# Designing a minibinder against an archaeal glycine cleavage system H protein

The target is a probable glycine cleavage system H protein from Archaea, and the binder is a helical miniprotein of 94 residues.

Target sequence: MNIPEDLKYTVTDEWIKIDGEGIASIGITDFAQEELTDIVYITDFPEIGDHVEKGSSLAVIESVKTVADVVSPFTGIITEINSVLEGKPEMLNEDPYNAWIIKIKVDDQGAFTQLLDPEQYRKKLSEDS

Starting binder: SYTRNLLRRYIEAIENQIKMIKEKSEEAKEVGGDEKKIEEWEKSGEELTKIFKEYKEKFEKNLEDPETLLKKVRKLSRKFLDVLDQIIDLLRSQ

In silico complex, binder last:
Amino acid sequence: MNIPEDLKYTVTDEWIKIDGEGIASIGITDFAQEELTDIVYITDFPEIGDHVEKGSSLAVIESVKTVADVVSPFTGIITEINSVLEGKPEMLNEDPYNAWIIKIKVDDQGAFTQLLDPEQYRKKLSEDS
Amino acid sequence: SYTRNLLRRYIEAIENQIKMIKEKSEEAKEVGGDEKKIEEWEKSGEELTKIFKEYKEKFEKNLEDPETLLKKVRKLSRKFLDVLDQIIDLLRSQ
């Protein structure tokens, strides 16, 4: 199980990379892709420029096993969408930490303090098993 | 309506997971899997199914705010998947 030390995490198994400009990149963790198994579709992206609320869906992932959505940990404005994933959803399985899905300009950077660091995420995963 | 459509997709996925748990539990019994573990997983699946029926009724009758219900259904789906994964892992070890 790979949990990079330079990222933040959510209780819904997203990884977050924050830049110095208040923009957050969002993807799914190695644990999430392993739970989903083979991912066959990722759909229902928002539009660039959309204002989204914390807890809303940023994309829907379909796998051979189930459906899951990517949950926004932030209220903010969508700045980028990784549309390559629509044609290559298997990148989420093969290289989850380079397969960013969405970038958000976060309205209130205080929201970053509610994210899990790597150690807290490891603890969350061990308690859920 | 987006949230309700996503709820519907999750509900359908959970219904499939319930069916798969029943099928995989029977397969595990047929190959001589650990009966105590299988019984524990079946019991867990039954408990989760009672909760699922409550959430499905709330969805169908609009008894709860869709955003709040979605948060609950996301968590429930992961719990069903955990049970299913344990049964599948046992089958692979046979």
């Amino acid at each position: 199980m790979n949990i990079p030390e330079d990222l933040k995490y959510t209780v819904t198994d997203e990884w977050i990379k924050i830049d110095g400009e208040g923009i957050a990149s969002i993807g799914i963790t190695d644990f999430a892709q392993e739970e989903l198994t083979d991912i066959v579709y990722i759909t229902d992206f928002p539009e660039i420029g959309d204002h989204v609320e914390k807890g809303s869906s940023l994309a829907v992932i379909e796998s051979v096993k189930t459906v899951a959505d990517v949950v926004s940990p932030f209220t903010g404005i969508i700045t980028e969408i990784n549309s390559v994933l629509e044609g290559k959803p298997e990148m989420l399985n093969e290289d989850p930490y380079n397969a960013w899905i969405i970038k958000i300009k976060v309205d209130d950077q205080g929201a970053f303090t509610q994210l899990l660091d790597p150690e807290q995420y490891r603890k969350k995963l061990s308690e859920d098993s | 309506s987006y949230t309700r459509n996503l709820l519907r997709r999750y509900i359908e996925a959970i219904e499939n997971q319930i069916k798969m748990i029943k099928e995989k539990s029977e397969e595990a019994k047929e190959v001589g899997g650990d009966e105590k573990k299988i019984e524990e997983w079946e019991k867990s699946g039954e408990e989760l199914t009672k909760i699922f029926k409550e959430y499905k009724e709330k969805f169908e009758k609009n008894l709860e705010d869709p955003e709040t219900l979605l948060k609950k259904v996301r968590k429930l789906s992961r719990k069903f998947l955990d049970v299913l994964d344990q049964i599948i892992d046992l089958l692979r070890s046979q």

The site is built mostly from strands and loops. On the target, small nonpolar residues such as Val60, Val67 and Ala68 lie among the acidic Asp44, Glu62 and Asp69, with a loop carrying Lys65 and Thr66 and a helix contributing Glu35. The binder faces this surface with its first and third helices. All structures and binding effects here are computed, not measured, and may be mistaken.

Each design is made from the current lead, the best design so far, and compared with it. Substituted residues always belong to the binder.

## Design 1

This design has tyrosine in place of Leu6, leucine in place of Arg78, alanine in place of Leu81 and glycine in place of Asp82. Leu6 rests on the target's Val60 and Asp69, Arg78 pairs with its Asp13, Leu81 lies against its Lys65 and Thr66, and Asp82 is near its Glu35.

Against the starting binder, predicted binding is far weaker, and no reliable pose emerges. A lost salt bridge, altered packing and a helix-destabilizing glycine could all contribute, but their effects cannot be separated.

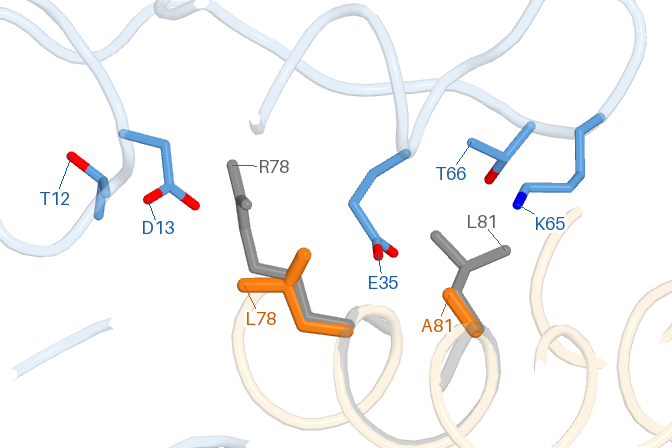
Leucine in place of Arg78 and alanine in place of Leu81 near the target's Asp13, Lys65 and Thr66, with old side chains gray, new ones orange and target residues blue. Only one of the repeated predictions is pictured each time, with dashes for its possible hydrogen bonds; the text follows the consensus of the predictions, so the two can differ.

## Design 2

Phenylalanine goes in place of Tyr2, which sits at the start of the first helix, touches the target's Asp44 and Ser57, and hydrogen-bonds to that serine.

The substitution leaves predicted affinity about as it is, and the starting binder remains the lead. Phe2 keeps both neighbors and adds the target's Val60, but lacks the hydroxyl for the hydrogen bond. That bond appears either to matter little or to be offset by the added packing.

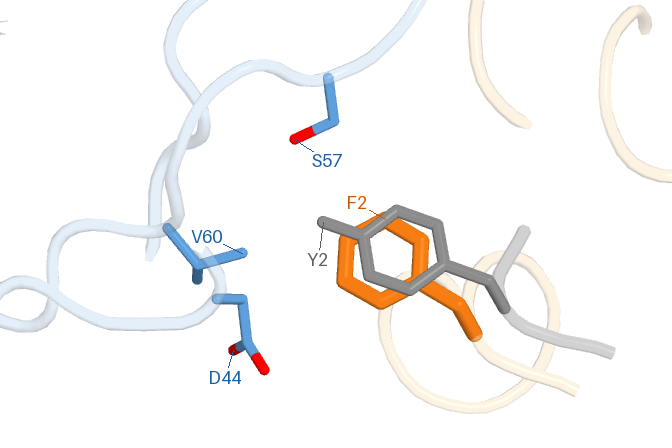
Phenylalanine in place of Tyr2, beside the target's Asp44, Ser57 and Val60.

## Design 3

Asparagine goes in place of Gln17, a first-helix residue that hydrogen-bonds to the target's Thr66.

With asparagine here, predicted binding is higher, and this design becomes the current lead. Asn17 bonds to the backbone of the target's Lys65 instead. The shorter amide may suit the distance to this loop better, and it has less flexibility to give up on binding.

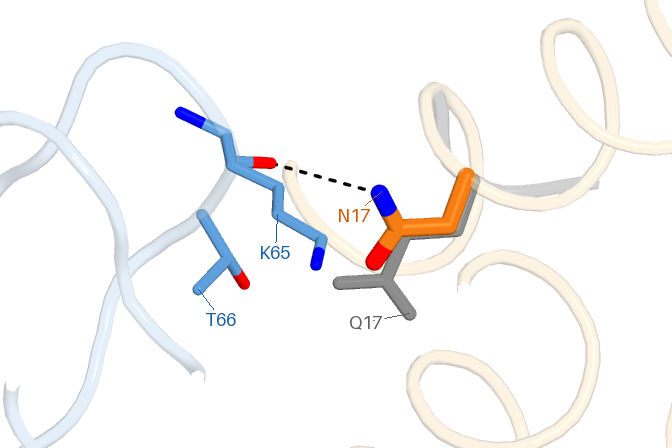
Asparagine in place of Gln17, with the target's Lys65 and Thr66.

## Design 4

Asparagine goes in place of Asp82, whose negative charge on the third helix lies close to that of the target's Glu35.

In this variant the modelled interaction is greatly weakened. The binder adopts a different pose, in which Asn82 has no lasting contact with the target. Removing a repulsion would ordinarily help, and the contacts do not explain the loss.

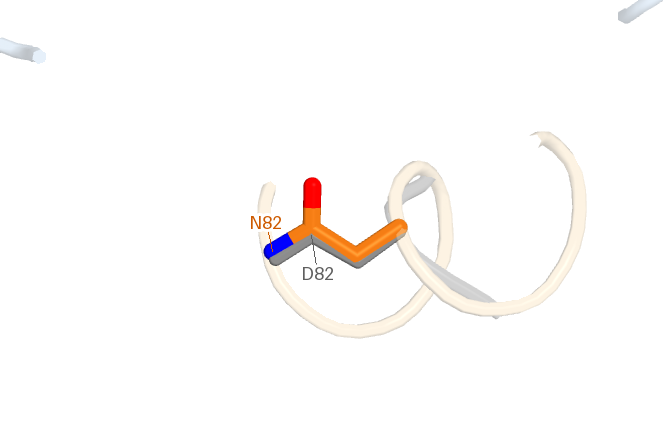
Asparagine in place of Asp82, with no target residue near enough to draw.

## Design 5

Asparagine goes in place of Asp85. This third-helix aspartate is also near the target's Glu35, and it forms a salt bridge with the target's Lys65.

The variant is dropped, as it is predicted to bind far worse and finds no dependable placement. Asparagine keeps the size but loses the charge, which suggests that attraction to Lys65 outweighs repulsion from Glu35.

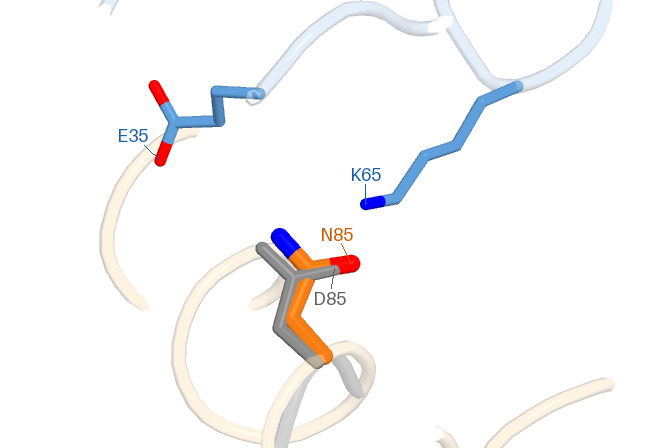
Asparagine in place of Asp85, between the target's Glu35 and Lys65.

## Design 6

This design has histidine in place of Tyr2, isoleucine in place of Leu6, lysine in place of Glu67 and phenylalanine in place of Leu84. On the first helix, Tyr2 meets the target's Asp44 and Ser57, and Leu6 its Val60 and Asp69. On the third, Glu67 has no consistent partner and Leu84 only grazes the target's Lys65.

Compared with the current lead, predicted binding is stronger, and all four substitutions are carried forward. His2 retains only Asp44, Ile6 adds Ser57 to the leucine's contacts, Lys67 forms a salt bridge with the target's Glu53, and Phe84 stays at the fringe. Elsewhere, the binder's Arg9 gains a hydrogen bond to the target's Thr43, its Tyr10 settles against Asp69, and its Asp82 is no longer close to Glu35.

A positive charge plausibly suits this acidic surface, but no substitution is tested alone, so the gain belongs to the set.

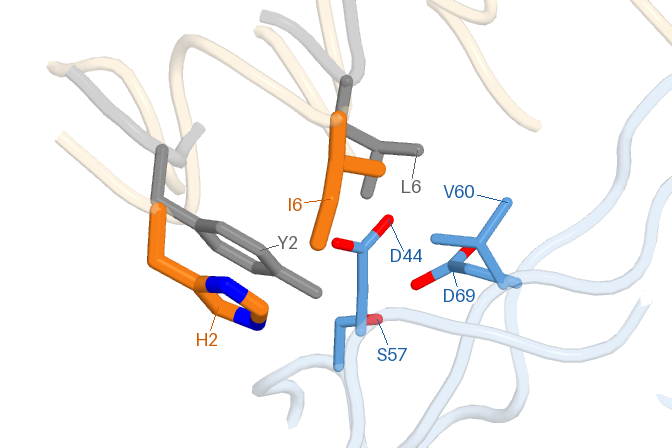
Isoleucine in place of Leu6 and histidine in place of Tyr2, with the target's Asp44, Ser57, Val60 and Asp69.

## Design 7

Isoleucine goes in place of Arg74. From the third helix, this arginine forms a salt bridge with the target's Asp69, hydrogen-bonds to the backbone of its Gly55 and leans on its Val71.

Isoleucine here sharply weakens predicted affinity, leaving the binding mode unresolved. A short hydrocarbon side chain can supply neither the charge nor the hydrogen bond, which probably accounts for the loss.

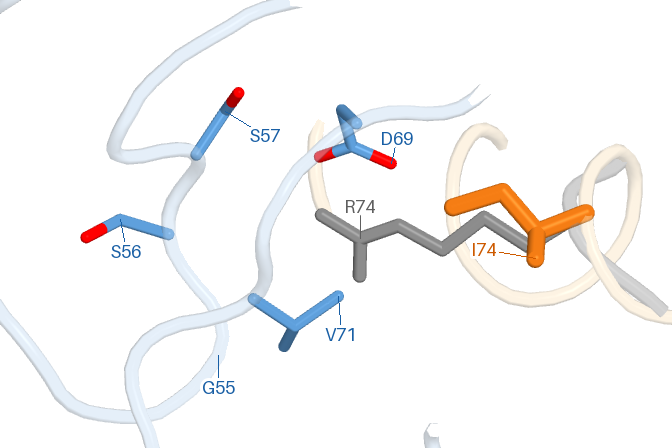
Isoleucine in place of Arg74, near the target's Gly55, Asp69 and Val71.

## Design 8

Isoleucine goes in place of Tyr10. This first-helix tyrosine lies against the target's Ala68 and Asp69 and hydrogen-bonds to both the side chain and the backbone of the aspartate.

For this substitution, computed binding is much lower, and the binder cannot be placed with confidence. The site seems to need tyrosine's combination of a flat ring and a polar tip, and isoleucine has neither.

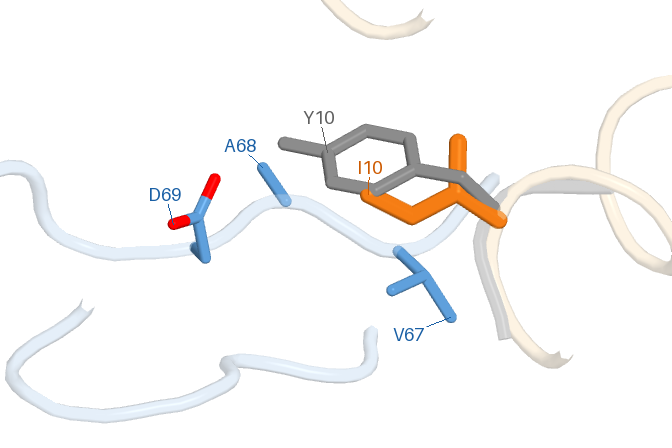
Isoleucine in place of Tyr10, facing the target's Val67, Ala68 and Asp69.

## Design 9

Lysine goes in place of Arg74, the residue that engages the target's Gly55, Asp69 and Val71.

In the lysine variant the predicted interaction is weakened, though less severely than with isoleucine. Lys74 keeps the salt bridge to Asp69 but loses Gly55 and Val71. The binder's His2 also parts from the target's Asp44, and its Ile6 from Val60. Charge apparently does part of the job, while arginine's broad guanidinium group can also reach the backbone and may help seat the whole binder.

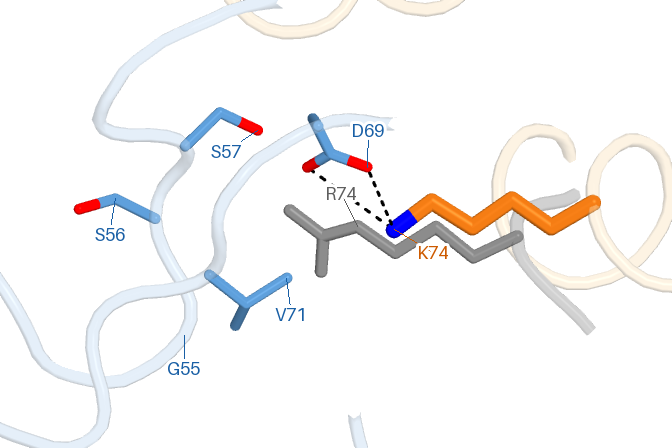
Lysine in place of Arg74, with the target's Gly55, Asp69 and Val71.

## Design 10

Glutamine goes in place of Arg9. From the first helix, Arg9 forms salt bridges with the target's Asp44 and Glu62, hydrogen-bonds to its Thr43 and lies across its Val60.

This variant is set aside, with far worse predicted binding and no trustworthy pose. Glutamine can donate hydrogen bonds, but it is shorter and neutral, and so is probably a poor partner for the paired carboxylates.

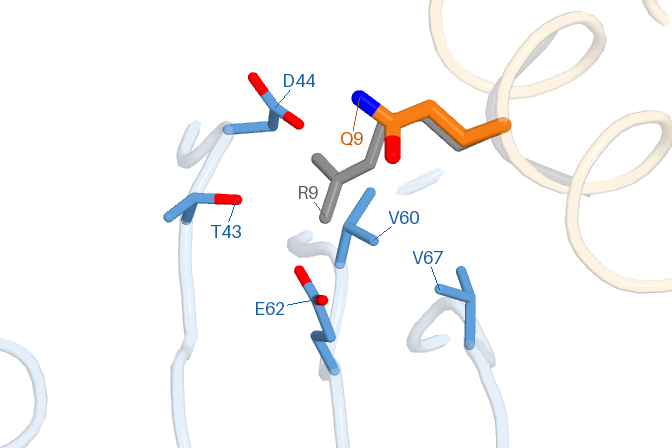
Glutamine in place of Arg9, near the target's Thr43, Asp44, Val60 and Glu62.

## Design 11

Tryptophan goes in place of Leu81, which nestles against the target's Lys65 and Thr66 from the third helix.

Relative to the current lead, modelled binding is far weaker, with no well-defined complex. The indole ring may be too bulky for the space beside this loop.

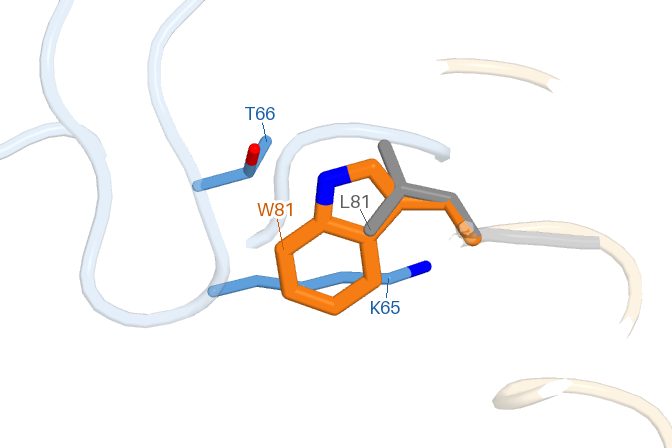
Tryptophan in place of Leu81, against the target's Lys65 and Thr66.

## Design 12

Isoleucine goes in place of Arg9, the partner of the target's Thr43, Asp44, Val60 and Glu62.

The change greatly reduces expected affinity, and the pose is uncertain. Isoleucine might suit Val60 but offers nothing to the acids. Together with the glutamine result, this suggests that the position needs a long, positively charged side chain.

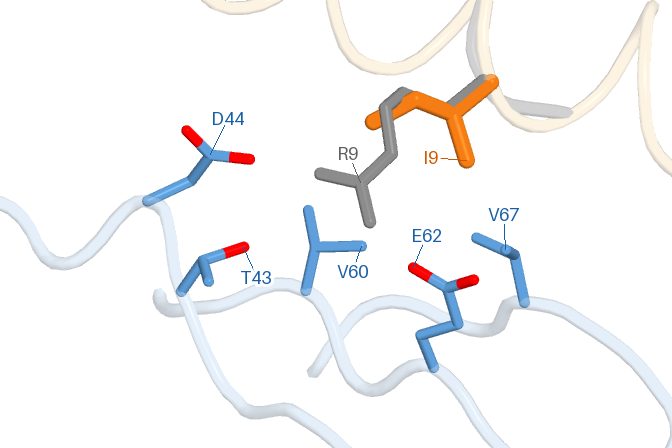
Isoleucine in place of Arg9, with the target's Asp44, Val60 and Glu62.

## Design 13

This design has asparagine in place of Ile6, threonine in place of Ser77, histidine in place of Leu81 and glutamate in place of Asp85. Ile6 covers the target's Ser57, Val60 and Asp69, while Ser77 brushes its Thr66 and Val67. Leu81 and Asp85 both meet its Lys65.

For this set, predicted binding is far lower, and no convincing pose is found. Making positions 6 and 81 polar may cost nonpolar packing, although the other substitutions could share the blame.

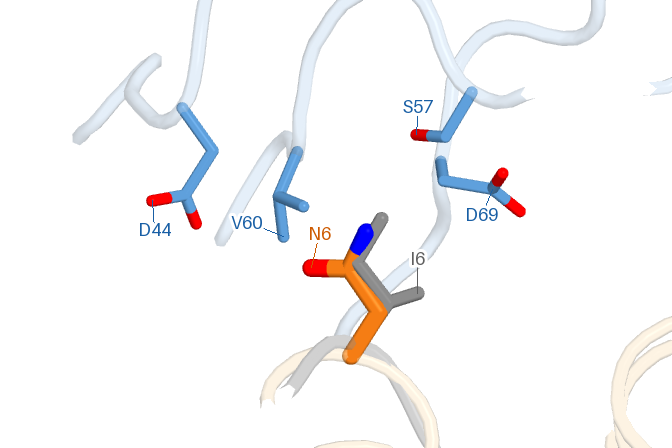
Asparagine in place of Ile6, near the target's Ser57, Val60 and Asp69.

## Design 14

This design has alanine in place of Tyr10, leucine in place of Ala13, isoleucine in place of Leu70 and leucine in place of Phe84. Tyr10 engages the target's Ala68 and Asp69, and Ala13 sits against its Val67. Leu70 and Phe84 only skim its Asp69 and Lys65, respectively.

In this variant the computed interaction is severely weakened, without a settled pose. Losing the tyrosine is a likely contributor, given design 8, and leucine may crowd Val67, but neither effect is isolated here.

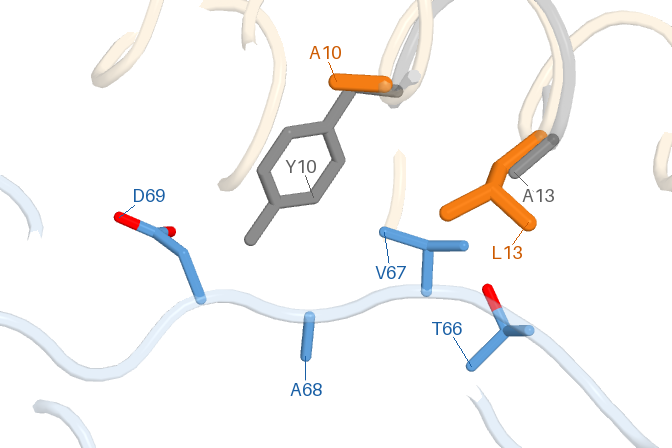
Alanine in place of Tyr10 and leucine in place of Ala13, with the target's Val67, Ala68 and Asp69.

## Design 15

This design has phenylalanine in place of Tyr10, valine in place of Ala13, histidine in place of Arg74 and methionine in place of Leu81. Tyr10 and Arg74 converge on the target's Asp69, Ala13 meets its Val67, and Leu81 its Lys65 and Thr66.

The variant is discarded, since it is predicted to bind much worse and cannot be reliably positioned. Asp69 probably loses both the hydroxyl and the positive charge that serve it. With several changes at once, the value of the hydroxyl alone remains unknown.

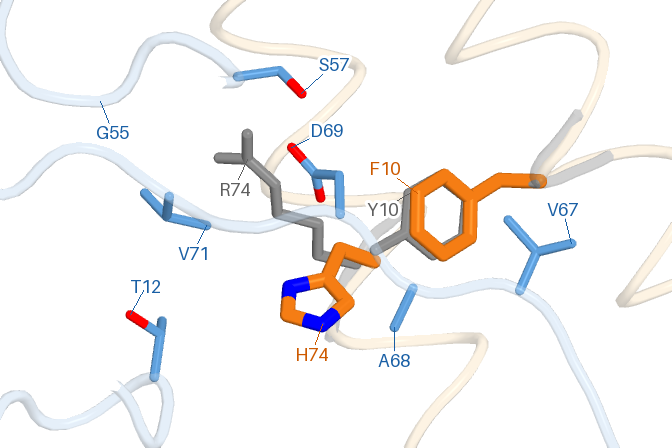
Histidine in place of Arg74 and phenylalanine in place of Tyr10, around the target's Gly55, Ala68, Asp69 and Val71.

## Design 16

This design has tyrosine in place of His2, lysine in place of Tyr10, arginine in place of Lys67 and asparagine in place of Leu81. In that order, the old residues contact the target's Asp44, its Ala68 and Asp69, its Glu53, and its Lys65 and Thr66.

Against the current lead, expected binding is far weaker, and the pose is unresolved. Tyrosine at position 2 is tolerated in earlier leads and arginine preserves the charge at 67, so suspicion falls mainly, without proof, on positions 10 and 81.

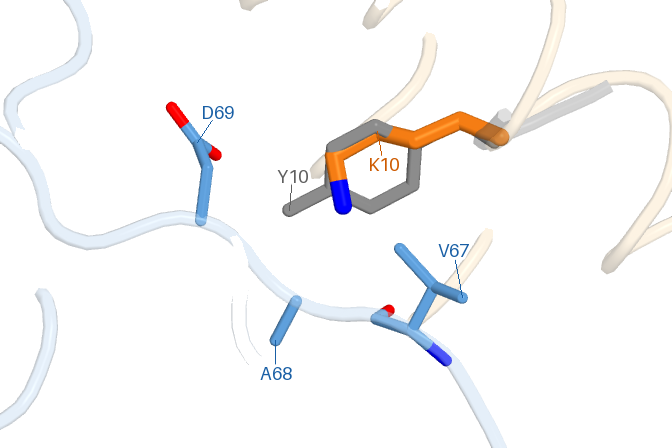
Lysine in place of Tyr10, beside the target's Val67, Ala68 and Asp69.

## Design 17

Phenylalanine goes in place of Leu81, the neighbor of the target's Lys65 and Thr66.

This substitution markedly weakens predicted affinity, and no credible pose results. Like tryptophan, phenylalanine is nonpolar but large and rigid, so the position seems to depend on shape as well as hydrophobicity.

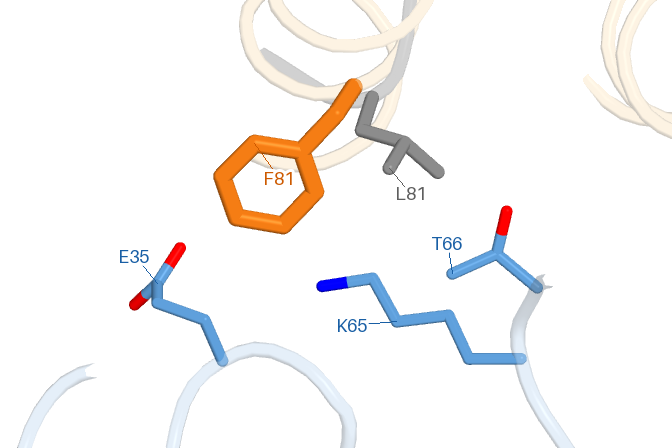
Phenylalanine in place of Leu81, with the target's Glu35, Lys65 and Thr66.

## The resulting binder

The best design overall is design 6, which carries His2, Ile6, Lys67 and Phe84 along with Asn17 from design 3.

Final sequence: SHTRNILRRYIEAIENNIKMIKEKSEEAKEVGGDEKKIEEWEKSGEELTKIFKEYKEKFEKNLEDPKTLLKKVRKLSRKFLDVFDQIIDLLRSQ

It is predicted to bind far better than the starting binder, with a confidently modelled interface. In this complex the binder's Arg78 pairs with the target's Glu35 instead of Asp13, and Asn17 is no longer among the main contacts.

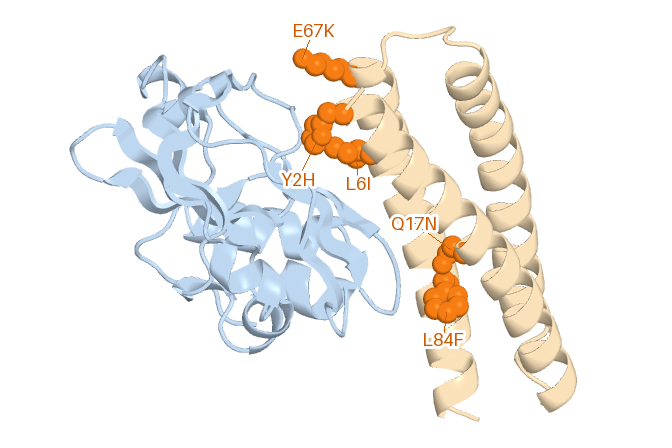
The final complex, with the target pale blue, the binder pale orange and side chains that differ from the start as orange spheres.

## What this target wants from a binder

The predictions favor long, positive side chains facing the target's acids: arginine at binder position 9 for Asp44 and Glu62, and arginine at 74 for Asp69 and the Gly55 backbone, where lysine is only a partial substitute. They also favor tyrosine at 10 against Ala68 and Asp69, leucine at 81 against Lys65 and Thr66, and aspartate at 85 to pair with Lys65.

Asparagine is preferred to glutamine at 17, while position 2 tolerates some variation. Lysine at 67, aliphatic packing at 6 and a small alanine at 13 fit the best model, though none is tested alone.

The changes to avoid, on these predictions, are removing the charge at 9 or 74, giving up the tyrosine at 10 and placing a large aromatic ring at 81. Replacing Asp82 or Asp85 with asparagine is also disfavored, even though each starts out near a like charge on the target.